User: A lone tyrosine sits on a helix at the binding site of this target, a bacterial BolA family transcriptional regulator. What does a nanobody need to bind there?

Target: MTTPDEIRRYLETALPGAEIAVEDTTGAGDHFEVRVSAAAFAGKTLVEQHQVVYRALGKLMPQIHALSLRTEAP

Starting nanobody: QLQLVESGGGLVQAGGSLRLSCTASGSVVFMGWFRQGPGKEREFVAYIIWSDGSTYYADSVKGRFTISRDNAKNTLYLQMNSLKSEDTAVYYCAAVSRRGEWYLFVWGKGTRVTVSS

In silico complex, binder last:
Amino acid sequence: MTTPDEIRRYLETALPGAEIAVEDTTGAGDHFEVRVSAAAFAGKTLVEQHQVVYRALGKLMPQIHALSLRTEAP
Amino acid sequence: QLQLVESGGGLVQAGGSLRLSCTASGSVVFMGWFRQGPGKEREFVAYIIWSDGSTYYADSVKGRFTISRDNAKNTLYLQMNSLKSEDTAVYYCAAVSRRGEWYLFVWGKGTRVTVSS
């Protein structure tokens, strides 16, 4: 179980300057919608972009039962 | 909601083999395996792109593990050969499905693999 603020902090640390939106969709701290716009995604496939996000979340990933993710380059 | 049901974990001797299975309840764009050893962070093992069967492996398992799928059964497999004590971990199935412009990532509950020497 985690929070939108904690998810945002992990993503901001890994992707400085990224535009990040995080929502706890159930209020239970285990289902999240995350949108990330980052220059670091340019030239990467969708799978590569998502792997960057999963890696950035690191220790939080086990606490997230379901993650709805959208990534884009500015 | 997408559900993942894992099986096949157990106790096995070093040098032995084990096959893990994971059945998904709905459509997926890719599926894969992660693992978490004692005192370690969860790490990537392998994944397969569902549409074309392309596979990707972590260096630590390449040549020993084979990921595959059965489209008709909507089932992911991991054949683990030449097992080492370092492969002892809880193995988690993971899957991604598409809902419009969003991609939903879901974990399975995990299946324990213990490799004894």

Advisor: The starting design spans that helix, a nearby strand and the loop between them. All structures and outcomes here are computed predictions, with nothing measured experimentally. Numbering runs sequentially along each chain, not by an antibody scheme, and each variant is compared with the parent, the best design so far.

User: The binder's framework residue Y47 touches target V47. In the model, does Y47F tighten or loosen the complex?

Advisor: It tightens the modelled complex greatly, and this variant becomes the parent. F47 meets target V47, Q51 and Y54, while binder F30 and F44 gain helix contacts. Losing the hydroxyl probably lets the ring settle closer.

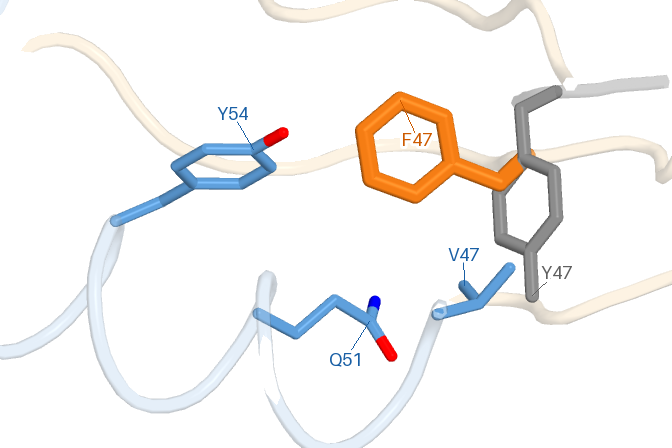
Y47F beside target V47, Q51 and Y54, with the old side chain gray, the new one orange and target residues blue. In every panel, a dashed line is a polar contact in that particular model; the text counts only contacts that most of the models share.

User: Binder F105, in the CDR3 loop, rests against target Y54 and M61 and pairs backbones with L67. Is F105L likely to hurt the interaction?

Advisor: Yes, it is predicted to hurt. Leucine keeps Y54 and the backbone hydrogen bond but loses M61, suggesting it is too short to span this hydrophobic patch.

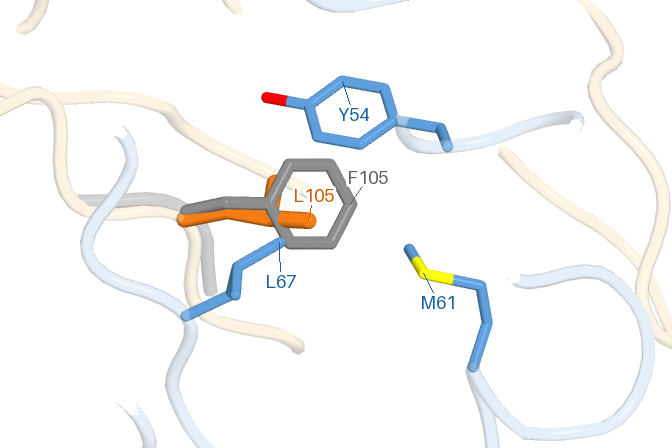
F105L with target Y54, M61 and L67.

User: Binder F47 lies against target V47, Q51 and Y54. Good or bad for binding: F47A?

Advisor: Bad, by prediction. Alanine makes no lasting contact, and binder Y56 loses target T45 and E48. A methyl group apparently cannot reach the helix.

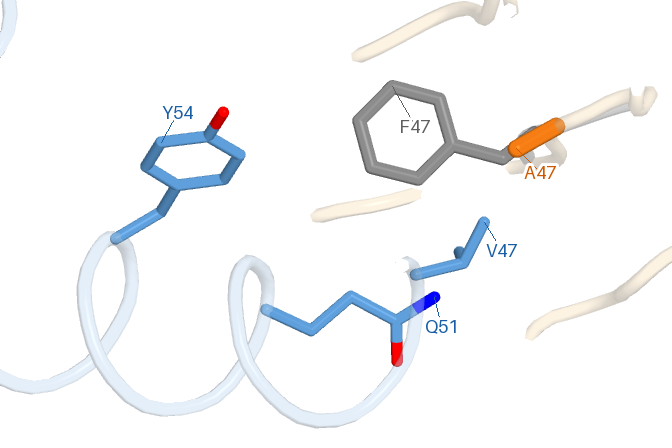
F47A with target V47, Q51 and Y54.

User: Returning to binder F105, against target Y54 and M61, is F105M an improvement over the parent?

Advisor: No, it is a predicted step backward. Methionine keeps the same partners, though binder W107 loses its hydrogen bond to the target's M61 backbone. A flexible chain may fill this space less firmly than a ring.

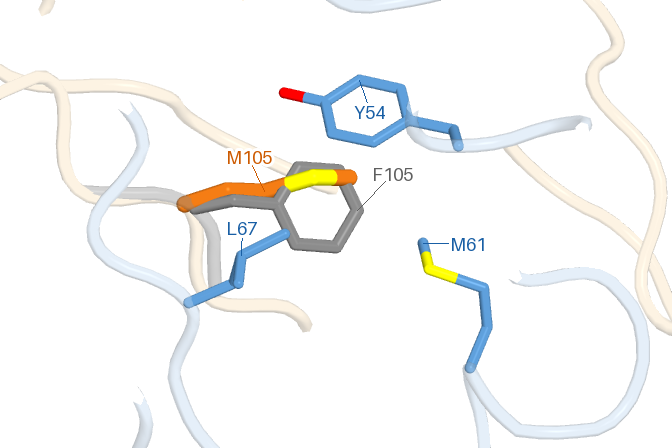
F105M beside target Y54, M61 and L67.

User: Binder Y103, in CDR3, touches target L46 and H50 and pairs backbones with L69. Would Y103V hurt the binder's grip?

Advisor: Yes, it is expected to weaken binding. Valine retains H50 and the backbone bond but loses L46, and binder F30 comes off the helix, although W107 gains loop contacts. The tyrosine ring may help seat F30.

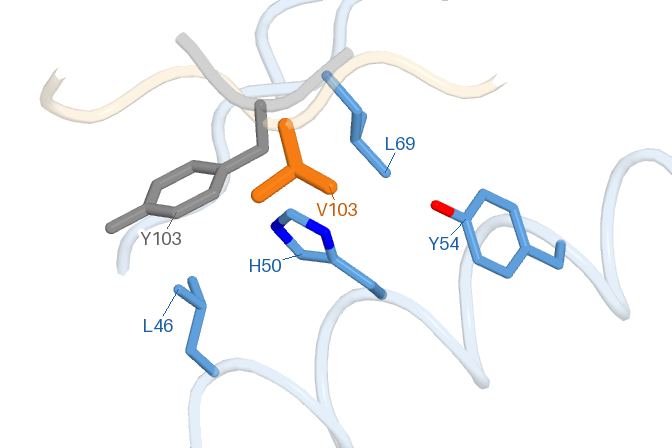
Y103V with target L46, H50, Y54 and L69.

User: Does Y103S, replacing that same ring beside target L46 and H50, tighten or loosen the complex?

Advisor: It loosens the modelled complex severely. No reliable pose emerges, so the new contacts are unknown. Small, polar serine presumably offers little of the ring's packing surface.

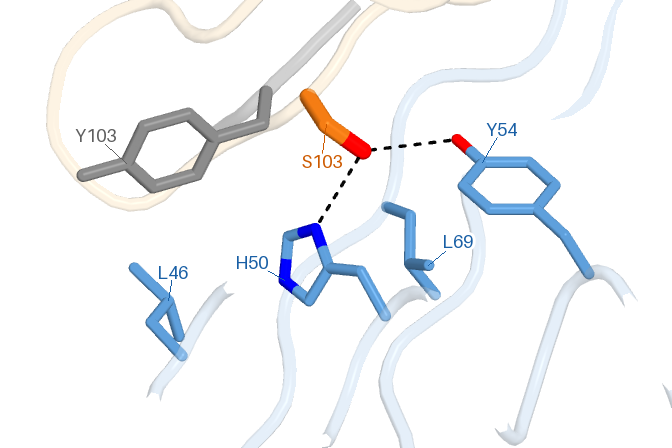
Y103S with target L46, H50, Y54 and L69.

User: Is Y103R, which puts a long, charged side chain where the tyrosine meets target L46 and H50, likely to hurt?

Advisor: Yes, the predicted harm is large. Again the binder cannot be placed with confidence. Length alone seems insufficient, and a charge may be costly beside hydrophobic L46.

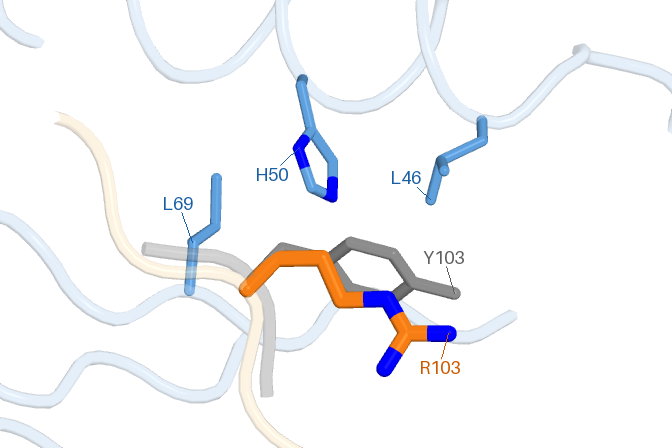
Y103R laid onto the parent's pose, with target L46, H50 and L69.

User: Binder W102, also in CDR3, covers target strand residues E33, V34, S68, L69 and R70. Good or bad for binding: W102R?

Advisor: Bad, in the model. Arginine forms a salt bridge with E33 and hydrogen bonds to the V34 and S68 backbones, but gives up L69 and R70. Those polar bonds probably do not repay the loss of a broad, flat face.

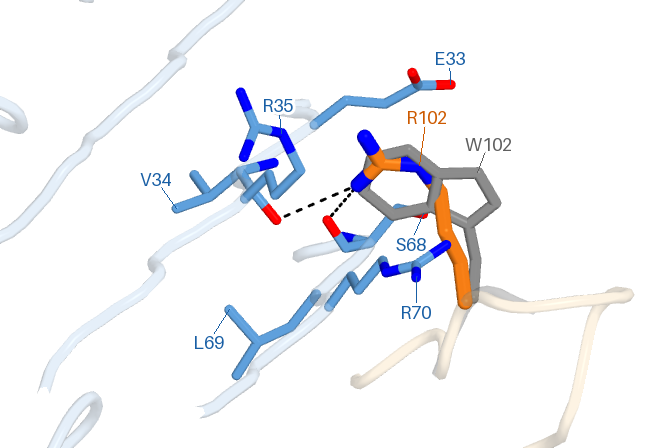
W102R with target E33, V34, S68, L69 and R70.

User: Binder V106, at the end of CDR3, only grazes target H65 and A66. Is V106S an improvement over the parent?

Advisor: No, it is a large predicted step backward. Serine has no stable target contact, but so small a loss hardly explains the result. Valine's branched side chain may support the loop's extended shape.

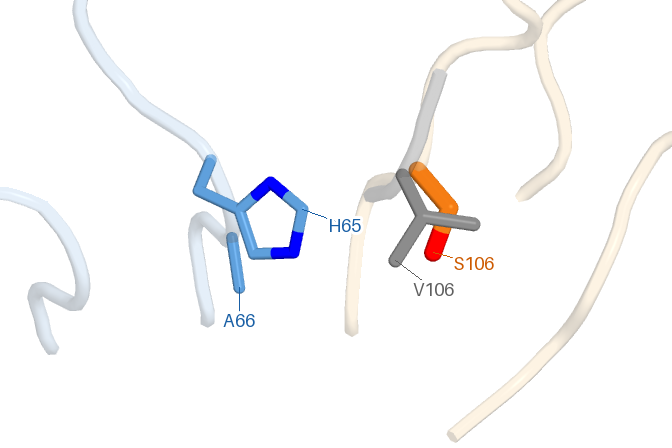
V106S near target H65 and A66.

User: Binder F30, in CDR1, sits against target L46, V47 and H50. Would F30H hurt the grip?

Advisor: Yes, computed binding weakens. Histidine merely brushes V47, binder F44 loses target Q51, and binder F47 loses both Q51 and Y54. The smaller, more polar ring seems to cover the helix poorly.

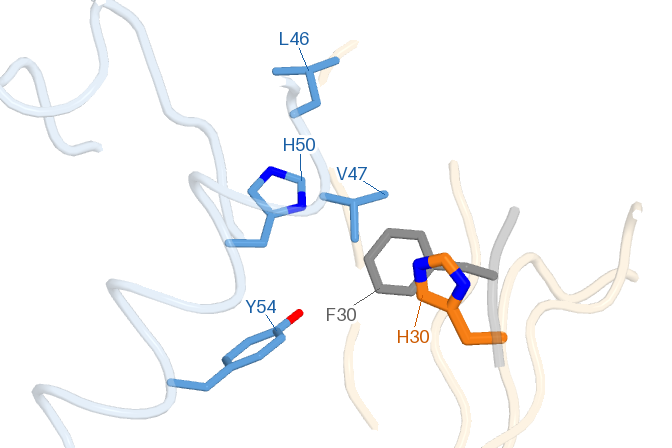
F30H with target L46, V47, H50 and Y54.

User: Given binder V106's faint contact with target H65 and A66, does V106Y tighten or loosen the complex?

Advisor: It loosens the predicted complex sharply. Tyrosine finds no steady partner, and binder W107 loses its hydrogen bond to the target's I64 backbone. As with serine, the cause may lie in the loop's own shape.

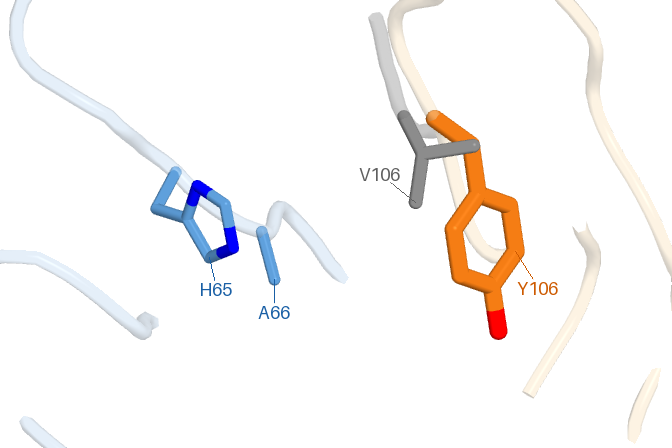
V106Y near target H65 and A66.

User: Binder R99, in CDR3, just skims target S68. Is R99N likely to hurt the interaction?

Advisor: Yes, it is expected to hurt. Asparagine makes no persistent contact, and binder Y56 loses target T45 and E48. The local contacts do not explain why.

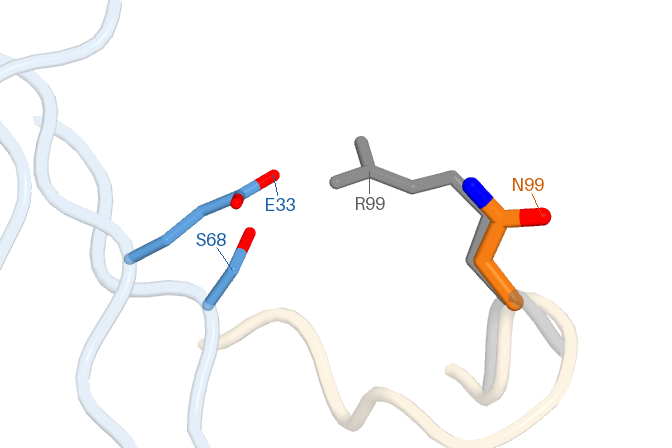
R99N near target E33 and S68.

User: Binder F105 bridges target Y54 and M61 while bonding to the L67 backbone. Good or bad for binding: F105V?

Advisor: Very bad, by prediction. The pose shifts, valine pairs backbones with target H65 instead, and binder F30 and F47 lose helix contacts. The missing ring probably helps anchor the loop.

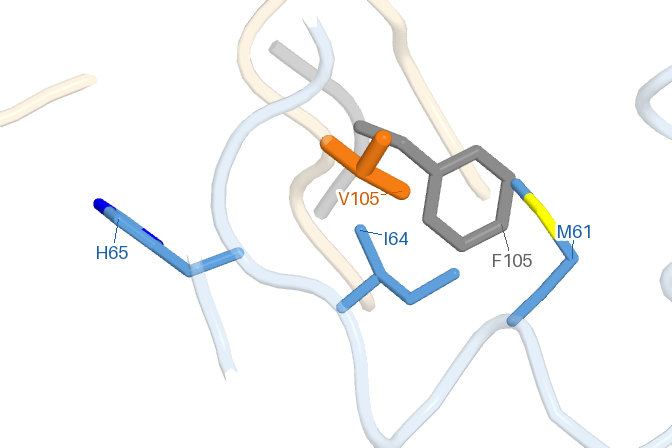
F105V with the old binder laid onto the new pose, beside target M61, I64 and H65.

User: Binder W102 lies across target E33, V34 and S68 through R70. Is W102Y an improvement over the parent?

Advisor: Yes, it is a predicted improvement, carried forward with Y47F. Tyrosine keeps all those partners except V34. A smaller aromatic face may fit these strands more comfortably, though the contacts alone do not explain the gain.

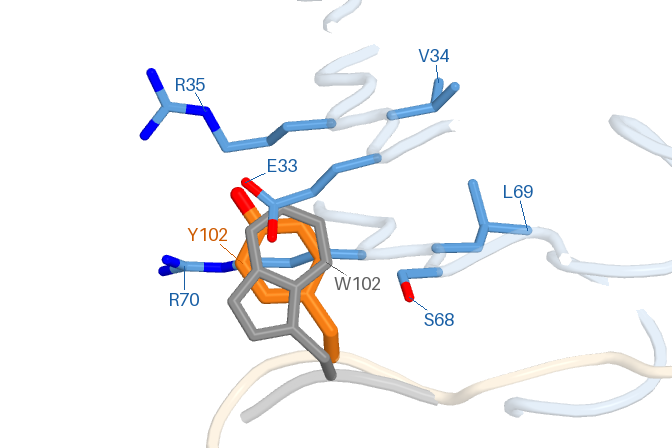
W102Y with target E33, V34, S68, L69 and R70.

User: The binder's new Y102 touches target E33, S68, L69 and R70. Would Y102K hurt the grip?

Advisor: Yes, modelled binding weakens greatly. Lysine forms a salt bridge with E33 but loses the ring's packing, and binder E101 no longer nestles against target R70. As with arginine, charge pairing seems a poor substitute for a ring.

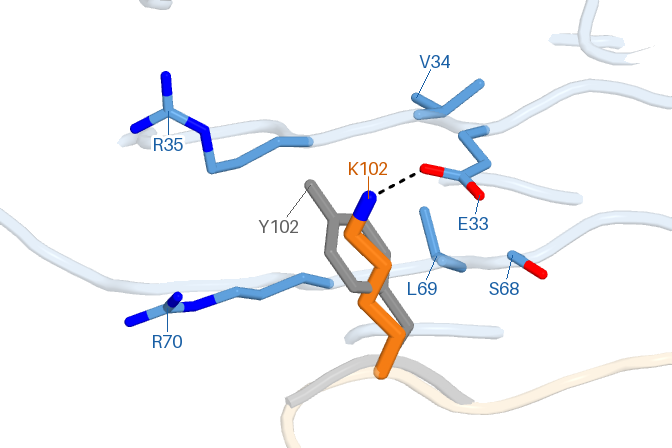
Y102K with target E33, S68, L69 and R70.

User: Binder F30 still meets target L46, V47 and H50. Does F30Y tighten or loosen the complex?

Advisor: It tightens the modelled complex, and this variant becomes the parent. Tyrosine gives up L46, keeps V47 and H50, and hydrogen bonds to H50 and Y54. Binder Y102 also gains a hydrogen bond to target E33. The hydroxyl probably adds polar anchoring while the ring still covers the helix.

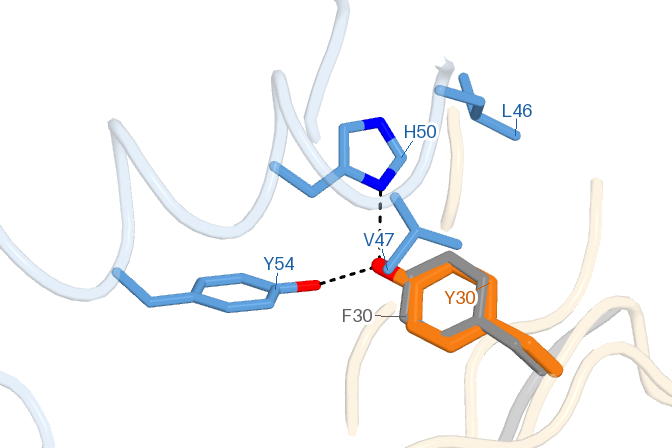
F30Y with target L46, V47, H50 and Y54.

User: Binder Y103 contacts target L46, H50 and the L69 backbone. Is Y103L likely to hurt?

Advisor: Yes, it is predicted to hurt badly. Leucine keeps those contacts, yet binder Y30 loses target H50 and binder F44 loses target Q51. This suggests that the ring at 103 also positions other binder residues.

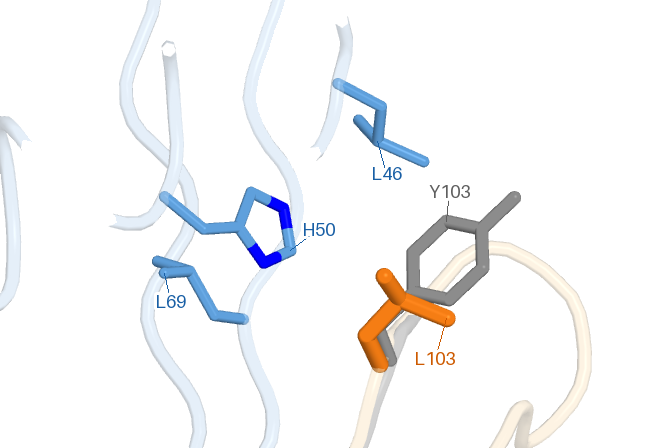
Y103L with target L46, H50 and L69.

User: Binder Y30 rests on target V47 and H50 and hydrogen bonds to H50 and Y54. Good or bad for binding: Y30W?

Advisor: Very bad, in the model. Tryptophan touches only Y54, without those hydrogen bonds, and binder F44, F47 and Y56 all lose contacts. It lacks the hydroxyl and is probably too bulky.

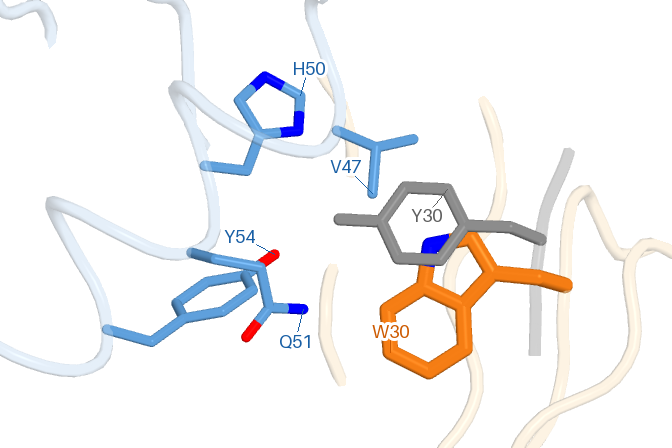
Y30W with target V47, H50, Q51 and Y54.

User: With Y30 and Y102 now in the binder, F105 still meets target Y54 and M61. Is F105V an improvement over this parent?

Advisor: No, it is a predicted step backward. This time valine keeps Y54 and the L67 backbone bond. It loses M61, which binder F34 now touches. The improved surroundings may cushion the replacement, but valine still seems too short.

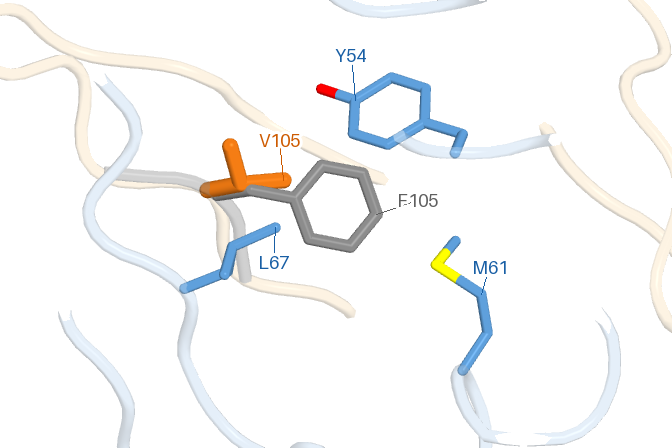
F105V with target Y54, M61 and L67.

User: Which design is best overall?

Advisor: The one combining Y47F, W102Y and F30Y. It is predicted to bind far better than the start, with a confidently modelled interface.

Final nanobody: QLQLVESGGGLVQAGGSLRLSCTASGSVVYMGWFRQGPGKEREFVAFIIWSDGSTYYADSVKGRFTISRDNAKNTLYLQMNSLKSEDTAVYYCAAVSRRGEYYLFVWGKGTRVTVSS

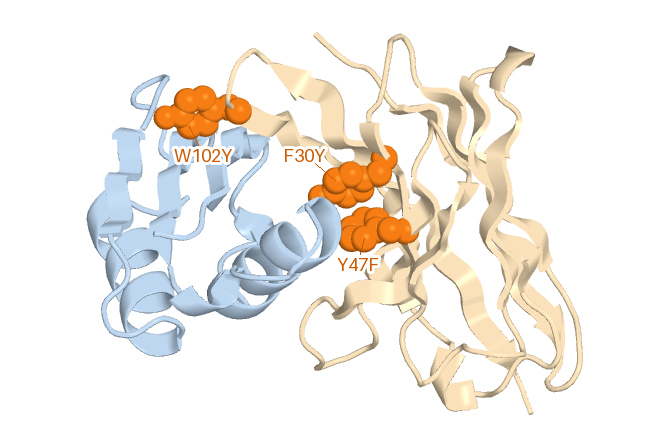
The whole final complex, with the target pale blue, the binder pale orange and the side chains from F30Y, Y47F and W102Y as orange spheres.

User: What does this target want from a binder?

Advisor: The predictions favor a CDR3 that pairs its backbone with target L67 and L69 and carries aromatic side chains. That means tyrosine at binder 102 across the strands, tyrosine at 103 against target L46 and H50, and phenylalanine at 105 spanning target Y54 and M61. Along the helix, they favor phenylalanine at binder 47 and tyrosine at 30, which hydrogen bonds to target H50 and Y54. Binder V106 and R99 are best retained despite their faint contacts.

The predictions disfavor trading these rings for small, aliphatic or positively charged side chains, even when a salt bridge results, and they disfavor histidine or tryptophan at 30. The choice of ring depends on the position: a hydroxyl is favored at 30 but not at 47, and tyrosine outdoes the larger tryptophan at both 30 and 102.